# A nanobody against a Catenibacterium helix-turn-helix protein

The starting design was a 114-residue nanobody, modelled with all three of its binding loops (CDRs) against a largely helical face of the target, a sigma factor-like helix-turn-helix DNA-binding protein from Catenibacterium. All structures and effects on binding described here came from computer prediction, not from laboratory tests.

Target sequence: MTTDEVREYLKSYKIYKDRIEYIDNKVLNVHSIQYNKVIGRTSEPKSQNDYIMMKEECKKEMENIRNTINRVTTLKYRMALYYRYVDGLTEYDIADIMGMALRTIQRYEYKGIEELANILE

Starting nanobody: QVQLVESGGGLVQVGGSLRLSCVVSGSRFSVAIVGWYRQAPGKRREMVADIGVFGSTFYAGSVKGRFTISRDNAKKTSYLQMNNVKPEDTGVYYCRLGTDDGYWGQGTQVTVSS

Folding the sequences together gives this model.
Amino acid sequence: MTTDEVREYLKSYKIYKDRIEYIDNKVLNVHSIQYNKVIGRTSEPKSQNDYIMMKEECKKEMENIRNTINRVTTLKYRMALYYRYVDGLTEYDIADIMGMALRTIQRYEYKGIEELANILE
Amino acid sequence: QVQLVESGGGLVQVGGSLRLSCVVSGSRFSVAIVGWYRQAPGKRREMVADIGVFGSTFYAGSVKGRFTISRDNAKKTSYLQMNNVKPEDTGVYYCRLGTDDGYWGQGTQVTVSS
Repeated sequence: MTTDEVREYLKSYKIYKDRIEYIDNKVLNVHSIQYNKVIGRTSEPKSQNDYIMMKEECKKEMENIRNTINRVTTLKYRMALYYRYVDGLTEYDIADIMGMALRTIQRYEYKGIEELANILE
Repeated sequence: QVQLVESGGGLVQVGGSLRLSCVVSGSRFSVAIVGWYRQAPGKRREMVADIGVFGSTFYAGSVKGRFTISRDNAKKTSYLQMNNVKPEDTGVYYCRLGTDDGYWGQGTQVTVSS
């Protein structure tokens, strides 16, 4: 794989994470008792089983991405990728957490992606 | 270089069906999420559907139950089956490989007429 392909793959984690949050909010709103009724939304709610299946598909996609990051053998590179793509932190926040300069975190991310590009076929 | 070529657009009657294709070259198609987007005249590009690396699908509410996204990794191709089309479905349809920062095709026109 190229480093661009790896980066795009890791970036997709946020798509699935946001989708699970969307689904969770839909389930909460469908089951919540509302003093002020929300007219019109009760006509077409997804079934509980549909929401469960949608979440499980998202979780499978996310699990595979996490498993991919876990194949990075260098701990500091793996930690930087996990913070960036799984936790969704900014590079500035990661630099603060890890006690490193911003350029060092960017290098760790690049090196971690480079390891994955060499491993993944 | 990565290239995406959409095809299968054209004129279709209200209630009809159309199948769009997106053929990808120059990338490892199987490791990326694939999306279909559309843009009507004077409107912003909007998501229609996407399909994940492991087959998860998601649809915009306006097309759910009418459109079906699929992918064939061996052919590096994504399909969008459009059934029971409505005038609101008129627009240019784009495929995307990866996230918003990924790769886009040039688009294929779909026009729904009475």

Residues are numbered sequentially along each chain, without an antibody numbering scheme. In CDR1, R28 and V31 lay against the target's M1, and I33 against its I15 and Y16. In CDR2, D50 formed a salt bridge with the target's R19, residues 53 to 56 hydrogen-bonded to its E61, and F58 rested on its R19, Y22 and M54. In CDR3, T99 and D101 engaged the target's E8 and K11.

Each step made a mutation in the reference, meaning the best nanobody so far, and was compared with it.

## Step 1: D50R

On this prediction, D50R would make binding far weaker. The CDR2 aspartate had paired with the target's R19, and the variant had no reliable pose. Arginine probably replaced an attraction with a repulsion between positive charges.

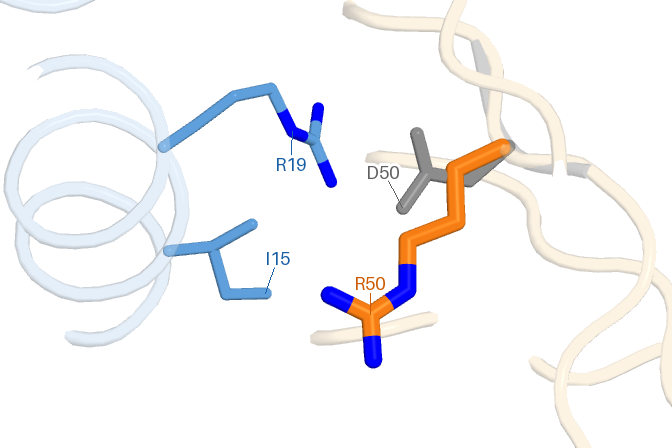
D50R laid onto the earlier pose near the target's I15 and R19, with the old side chain gray, the new one orange and target residues blue. Only one of the repeated predictions is pictured each time, with dashes for its possible hydrogen bonds; some don't hold up in repeat predictions, and the text doesn't count them.

## Step 2: Y103G

The thing to know about Y103G was that it greatly weakened the predicted interaction. This CDR3 tyrosine had only grazed the target's D4, so its contacts do not explain why the variant could not be placed with confidence. Perhaps the ring supported the loop, which glycine would leave more flexible.

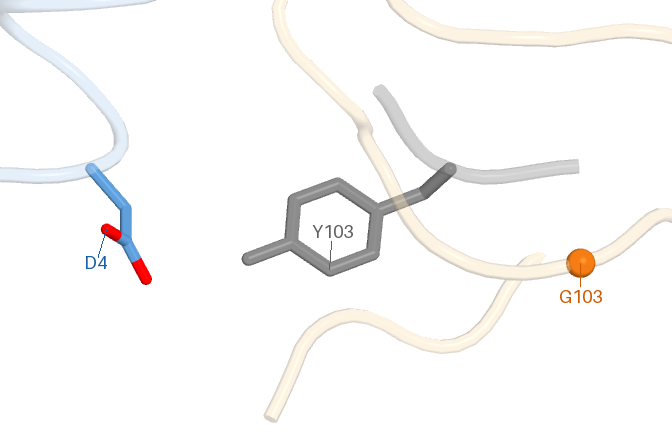
Y103G laid onto the earlier pose near the target's D4.

## Step 3: F58M

At first pass, F58M seemed to hurt predicted binding badly. The CDR2 phenylalanine had lain against the target's R19, Y22 and M54, and no convincing complex emerged with methionine. Although also hydrophobic, a flexible chain probably could not replace the ring's flat face.

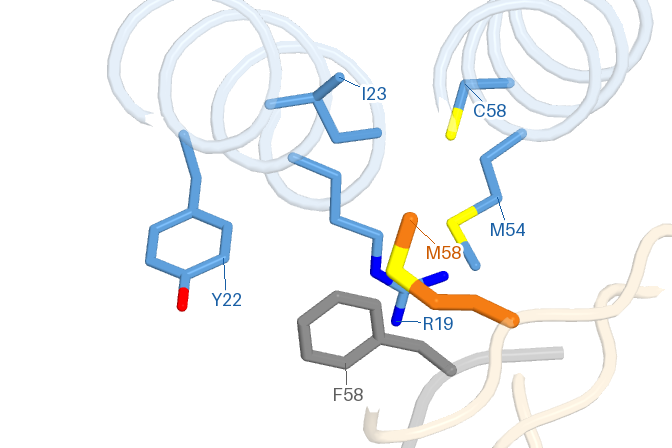
F58M with the target's R19, Y22, I23, M54 and C58.

## Step 4: G55A

For the G55A variant, the predicted strength of binding grew, and it became the reference. The CDR2 glycine had made a backbone hydrogen bond to the target's E61, whereas alanine scarcely touched that residue. The contacts therefore do not explain the gain, though alanine may have steadied the loop by restricting its backbone.

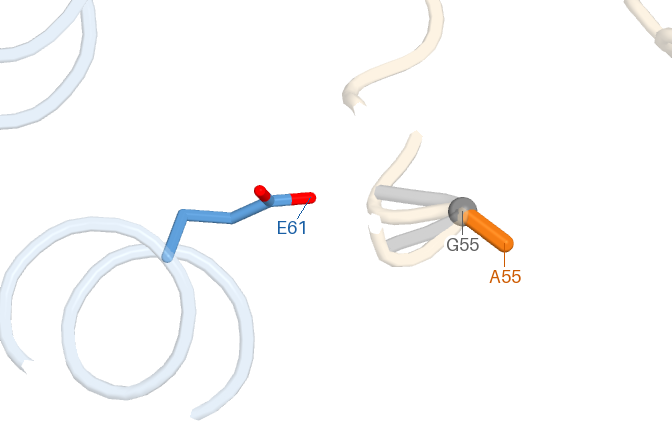
G55A beside the target's E61.

## Step 5: T57N

The T57N variant's predicted affinity was seemingly lower than that of the reference, which stayed unchanged. In CDR2, T57 had hydrogen-bonded through its backbone to the target's E57, but asparagine was barely in contact. A new bond from the nanobody's R28 to the backbone of the target's L120 did not compensate. Threonine's branched side chain may have favored the extended backbone shape needed here.

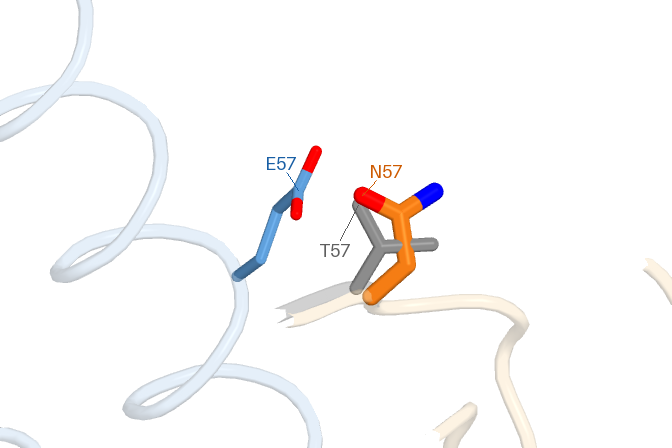
T57N beside the target's E57.

## Step 6: V31F

With V31F present, the nanobody's modelled hold on the target tightened, and the mutation joined G55A in the reference. Valine in CDR1 had reached only the target's M1, while phenylalanine also met Y9 and L120, plausibly covering more hydrophobic surface. Elsewhere, the nanobody's S27 gained a hydrogen bond to the target's E5, and its T99 lost one to K11.

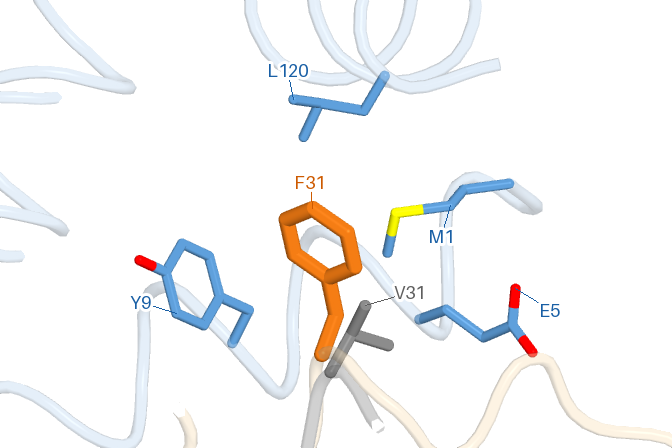
V31F with the target's M1, E5, Y9 and L120.

## Step 7: T99F

On this prediction, T99F would make binding much weaker. The CDR3 threonine had hydrogen-bonded to the target's E8 through both backbone and side chain, while fitting against K11, S12 and I15. Phenylalanine gave no dependable pose, probably because it lacked the hydroxyl and was too bulky for the space.

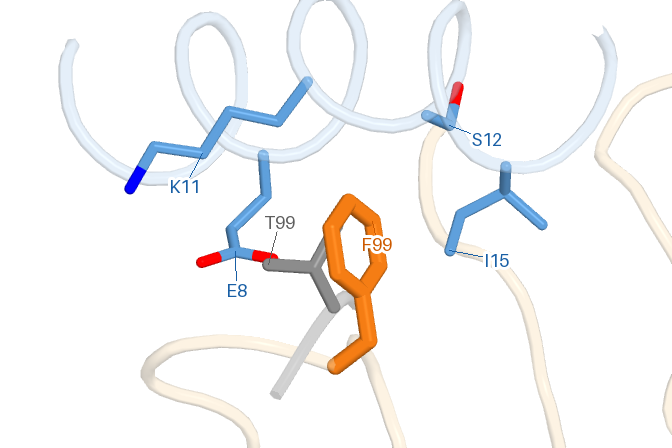
T99F with the target's E8, K11, S12 and I15.

## Step 8: D50W

The main point about D50W was that it sharply weakened the computed interaction. Tryptophan could not keep this CDR2 position's salt bridge to the target's R19, and the placement became uncertain. Together with D50R, this suggested a need for a small, negatively charged side chain, although both substitutes changed size and charge at once.

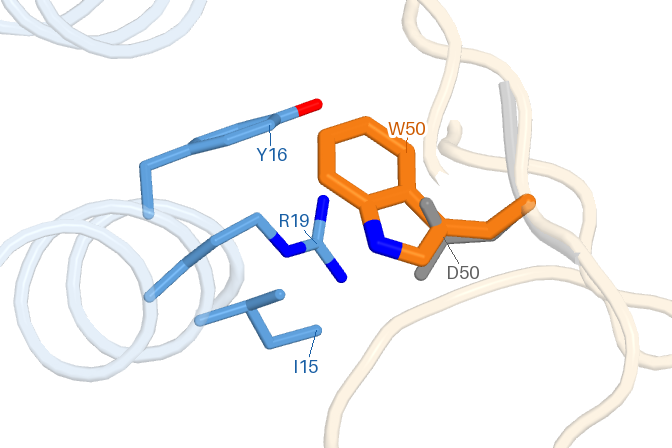
D50W laid onto the earlier pose near the target's I15, Y16 and R19.

## Step 9: S27D

At a glance, S27D seemed to damage predicted binding severely. The CDR1 serine had hydrogen-bonded to the target's E5, and the variant found no trustworthy pose. Aspartate normally cannot donate such a bond from its side chain, and its negative charge would be expected to repel the glutamate.

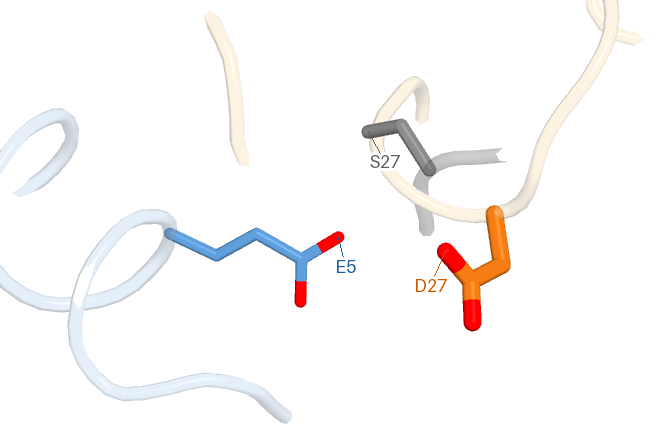
S27D beside the target's E5.

## Step 10: R28I

For the R28I variant, predicted binding persisted at about the same strength, so the reference kept arginine. Isoleucine preserved this CDR1 position's packing on the target's M1 and E5 and its backbone bond to E5, but lost contact with E121.

Elsewhere, the nanobody's V2, F54 and Y103 gained packing on the target's E5, K60 and E8, respectively. Its S27 and S56 lost bonds to the target's E5 and E61, and its V53 left Y9. These shifts may have balanced out, and arginine's reach to E121 appeared dispensable.

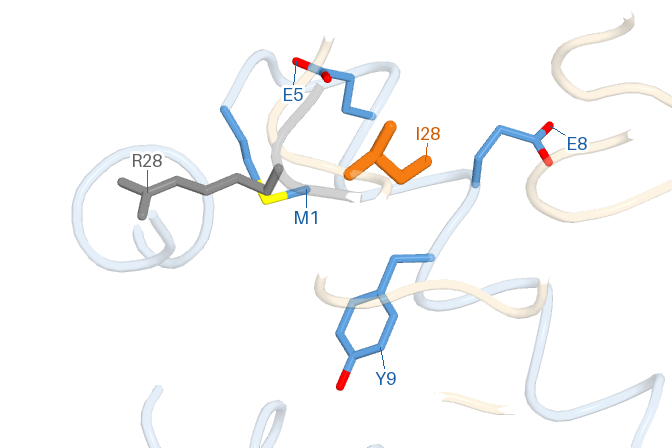
R28I, with the old binder laid onto the new pose, near the target's M1, E5, E8 and Y9.

## Step 11: I33H

Compared with the reference, I33H seemingly had far lower predicted affinity. The CDR1 isoleucine had nestled against the target's I15 and Y16, and histidine yielded no credible complex. A polar, flat ring was probably a poor match for this hydrophobic patch.

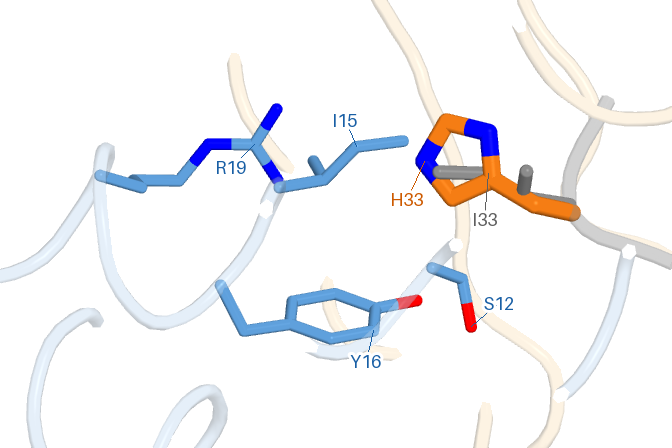
I33H with the target's S12, I15, Y16 and R19.

## Step 12: S56R

Once S56R was present, the modelled hold loosened drastically. The CDR2 serine had sat against the target's E57 and E61, bonding to E61 through backbone and hydroxyl. Arginine might look suited to these acidic neighbors, yet no clear pose emerged, suggesting that fit mattered more than charge.

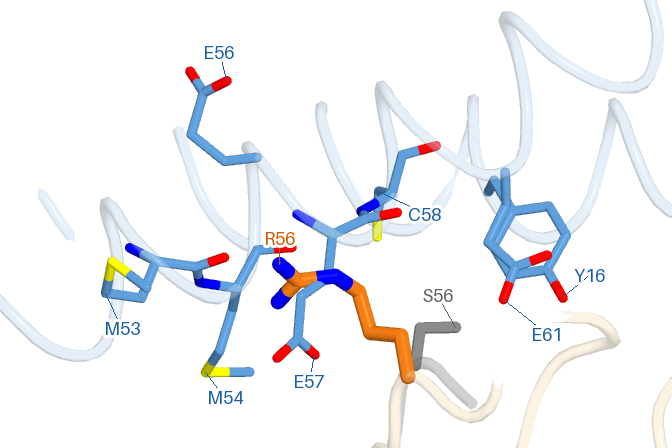
S56R laid onto the earlier pose near the target's Y16, M54, E57 and E61.

## Step 13: F54W

On this prediction, F54W would make binding little different, and it was not kept. Both rings at this CDR2 position packed against the target's E61 and N64, with the backbone bond to E61 intact. The larger ring added no new partner, while the nanobody's I33, F58 and T99 lost packing on the target's Y16, Y22 and I15, respectively.

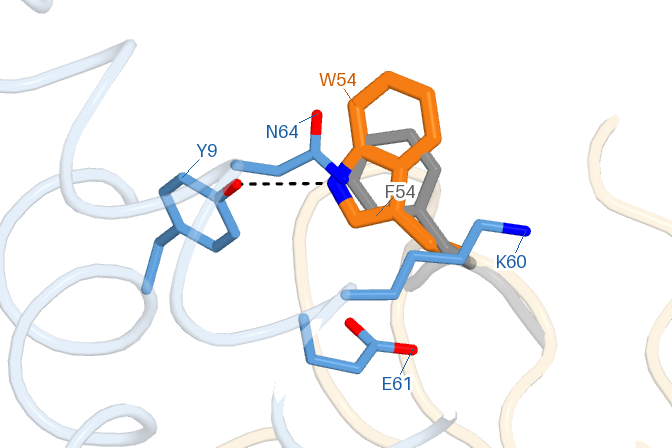
F54W with the target's Y9, K60, E61 and N64.

## Step 14: R28T

The thing to know about R28T was that it strengthened the predicted interaction, so it was carried into the reference. Threonine gave up arginine's contacts with the target's E121 and its packing on E5, but retained the M1 contact and the backbone bond to E5. It also added a side-chain hydrogen bond to E5, which isoleucine could not offer and which may have contributed to the gain.

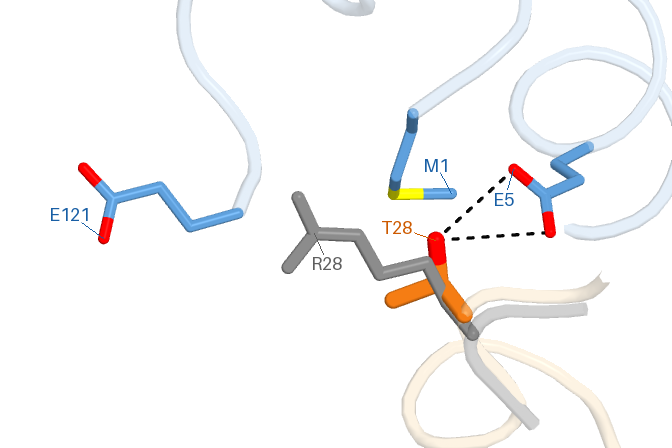
R28T with the target's M1, E5 and E121.

## Step 15: S56T

On a quick look, S56T seemed to hurt predicted binding, and serine stayed. Threonine made the same contacts with the target's E57 and E61, so these do not account for the decline. Read alongside S56R, the result suggested a tight CDR2 site where even an extra methyl group carried a cost.

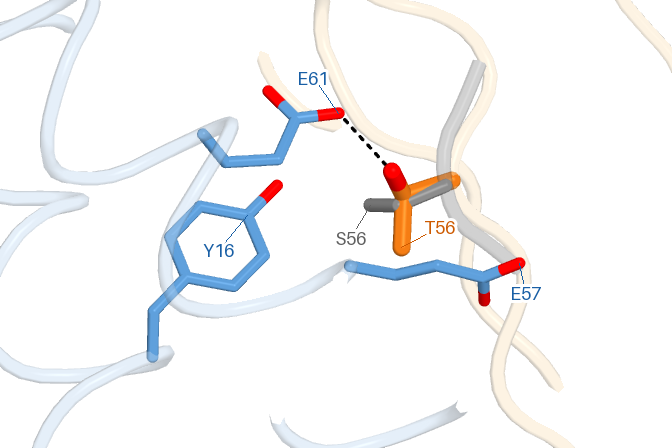
S56T with the target's Y16, E57 and E61.

## Step 16: T28F

For the T28F variant, computed binding strength was roughly maintained, and the reference kept threonine. Phenylalanine lost this position's hydrogen bonds to the target's E5 but spread across M1, E5, E8 and Y9. The nanobody's V2 and Y103 also gained packing on E5, while its S27, V53 and T99 lost contacts with the target's E5, Y9 and I15, respectively. Broader packing apparently substituted for hydrogen bonding, so a hydroxyl was not essential here.

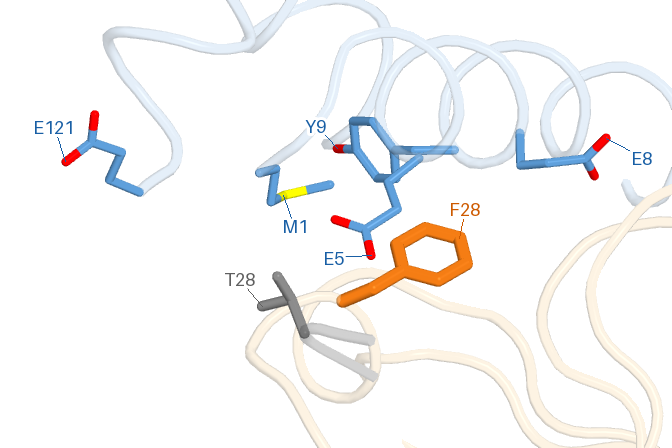
T28F with the target's M1, E5, E8, Y9 and E121.

## Step 17: T99S

The predicted affinity of T99S was seemingly below that of the reference. Serine kept the hydrogen bonds to the target's E8 and the packing on K11, but no longer reached I15. With phenylalanine also disfavored, this CDR3 site appeared to suit threonine's compact pairing of hydroxyl and methyl.

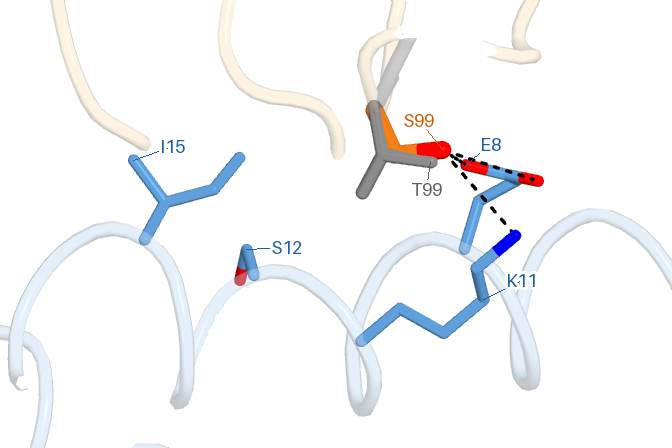
T99S with the target's E8, K11, S12 and I15.

## Step 18: D101R

With D101R in place, the predicted hold loosened. The CDR3 aspartate had formed a salt bridge with the target's K11, whereas arginine merely brushed E8. The nanobody's I33 and T99 also lost packing on the target's I15 and K11. A new salt bridge between the nanobody's K64 and the target's D50 did not make up for what was probably a charge mismatch at K11.

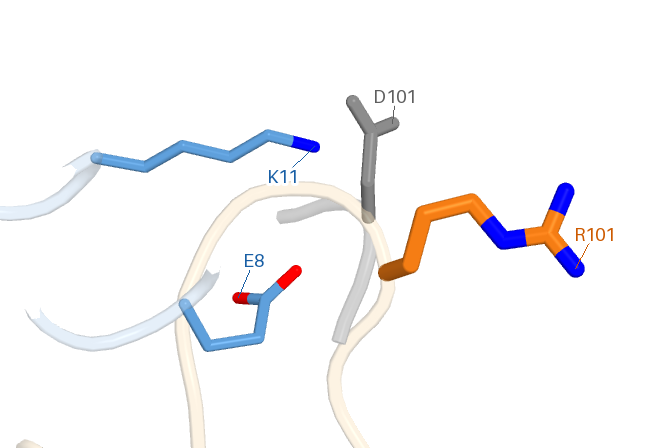
D101R with the target's E8 and K11.

## Step 19: F58E

On this prediction, F58E would make binding far weaker. The CDR2 ring's packing on the target's R19, Y22 and M54 gave way to an uncertain pose. Glutamate could in principle pair with R19, but this result, like F58M, pointed to a need for an aromatic surface.

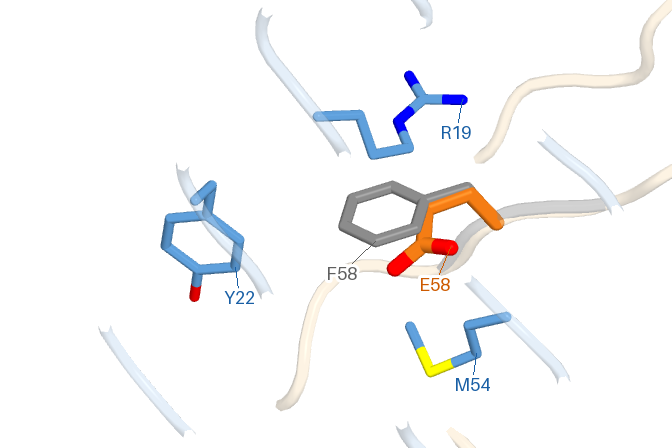
F58E laid onto the earlier pose near the target's R19, Y22 and M54.

## The final design

The best design was R28T+V31F+G55A. It was predicted to bind far better than the starting nanobody, although its modelled interface was only moderately confident.

Final nanobody: QVQLVESGGGLVQVGGSLRLSCVVSGSTFSFAIVGWYRQAPGKRREMVADIGVFASTFYAGSVKGRFTISRDNAKKTSYLQMNNVKPEDTGVYYCRLGTDDGYWGQGTQVTVSS

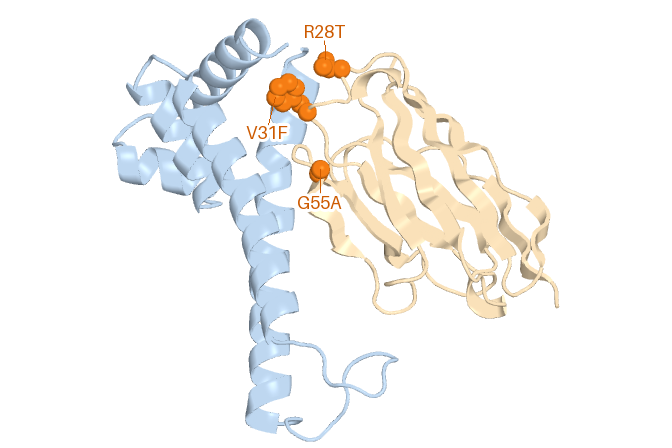
The final complex, with the target pale blue, the nanobody pale orange and the side chains that differ from the start as orange spheres.

## What this target wants from a binder

The predictions favored a hydrophobic core of contacts: binder F31 against the target's M1, Y9 and L120, I33 against I15 and Y16, and F58 against R19, Y22 and M54. They also favored acidic side chains at binder positions 50 and 101, facing the target's R19 and K11.

The target's glutamates were well served by small hydroxyl-bearing residues: binder S27 and T28 at E5, T99 at E8, and S56 at E61, supported by CDR2 backbone bonds. Alanine was preferred to glycine at binder position 55, and T57 and Y103 were worth keeping despite modest contacts. Position 28 tolerated varied side chains, and position 54 took either aromatic ring tested.

The predictions argued against reversing the binder's charges at 50 or 101, placing an acid at 27, putting histidine at 33, enlarging 56, resizing 99, or removing the ring at 58 or 103.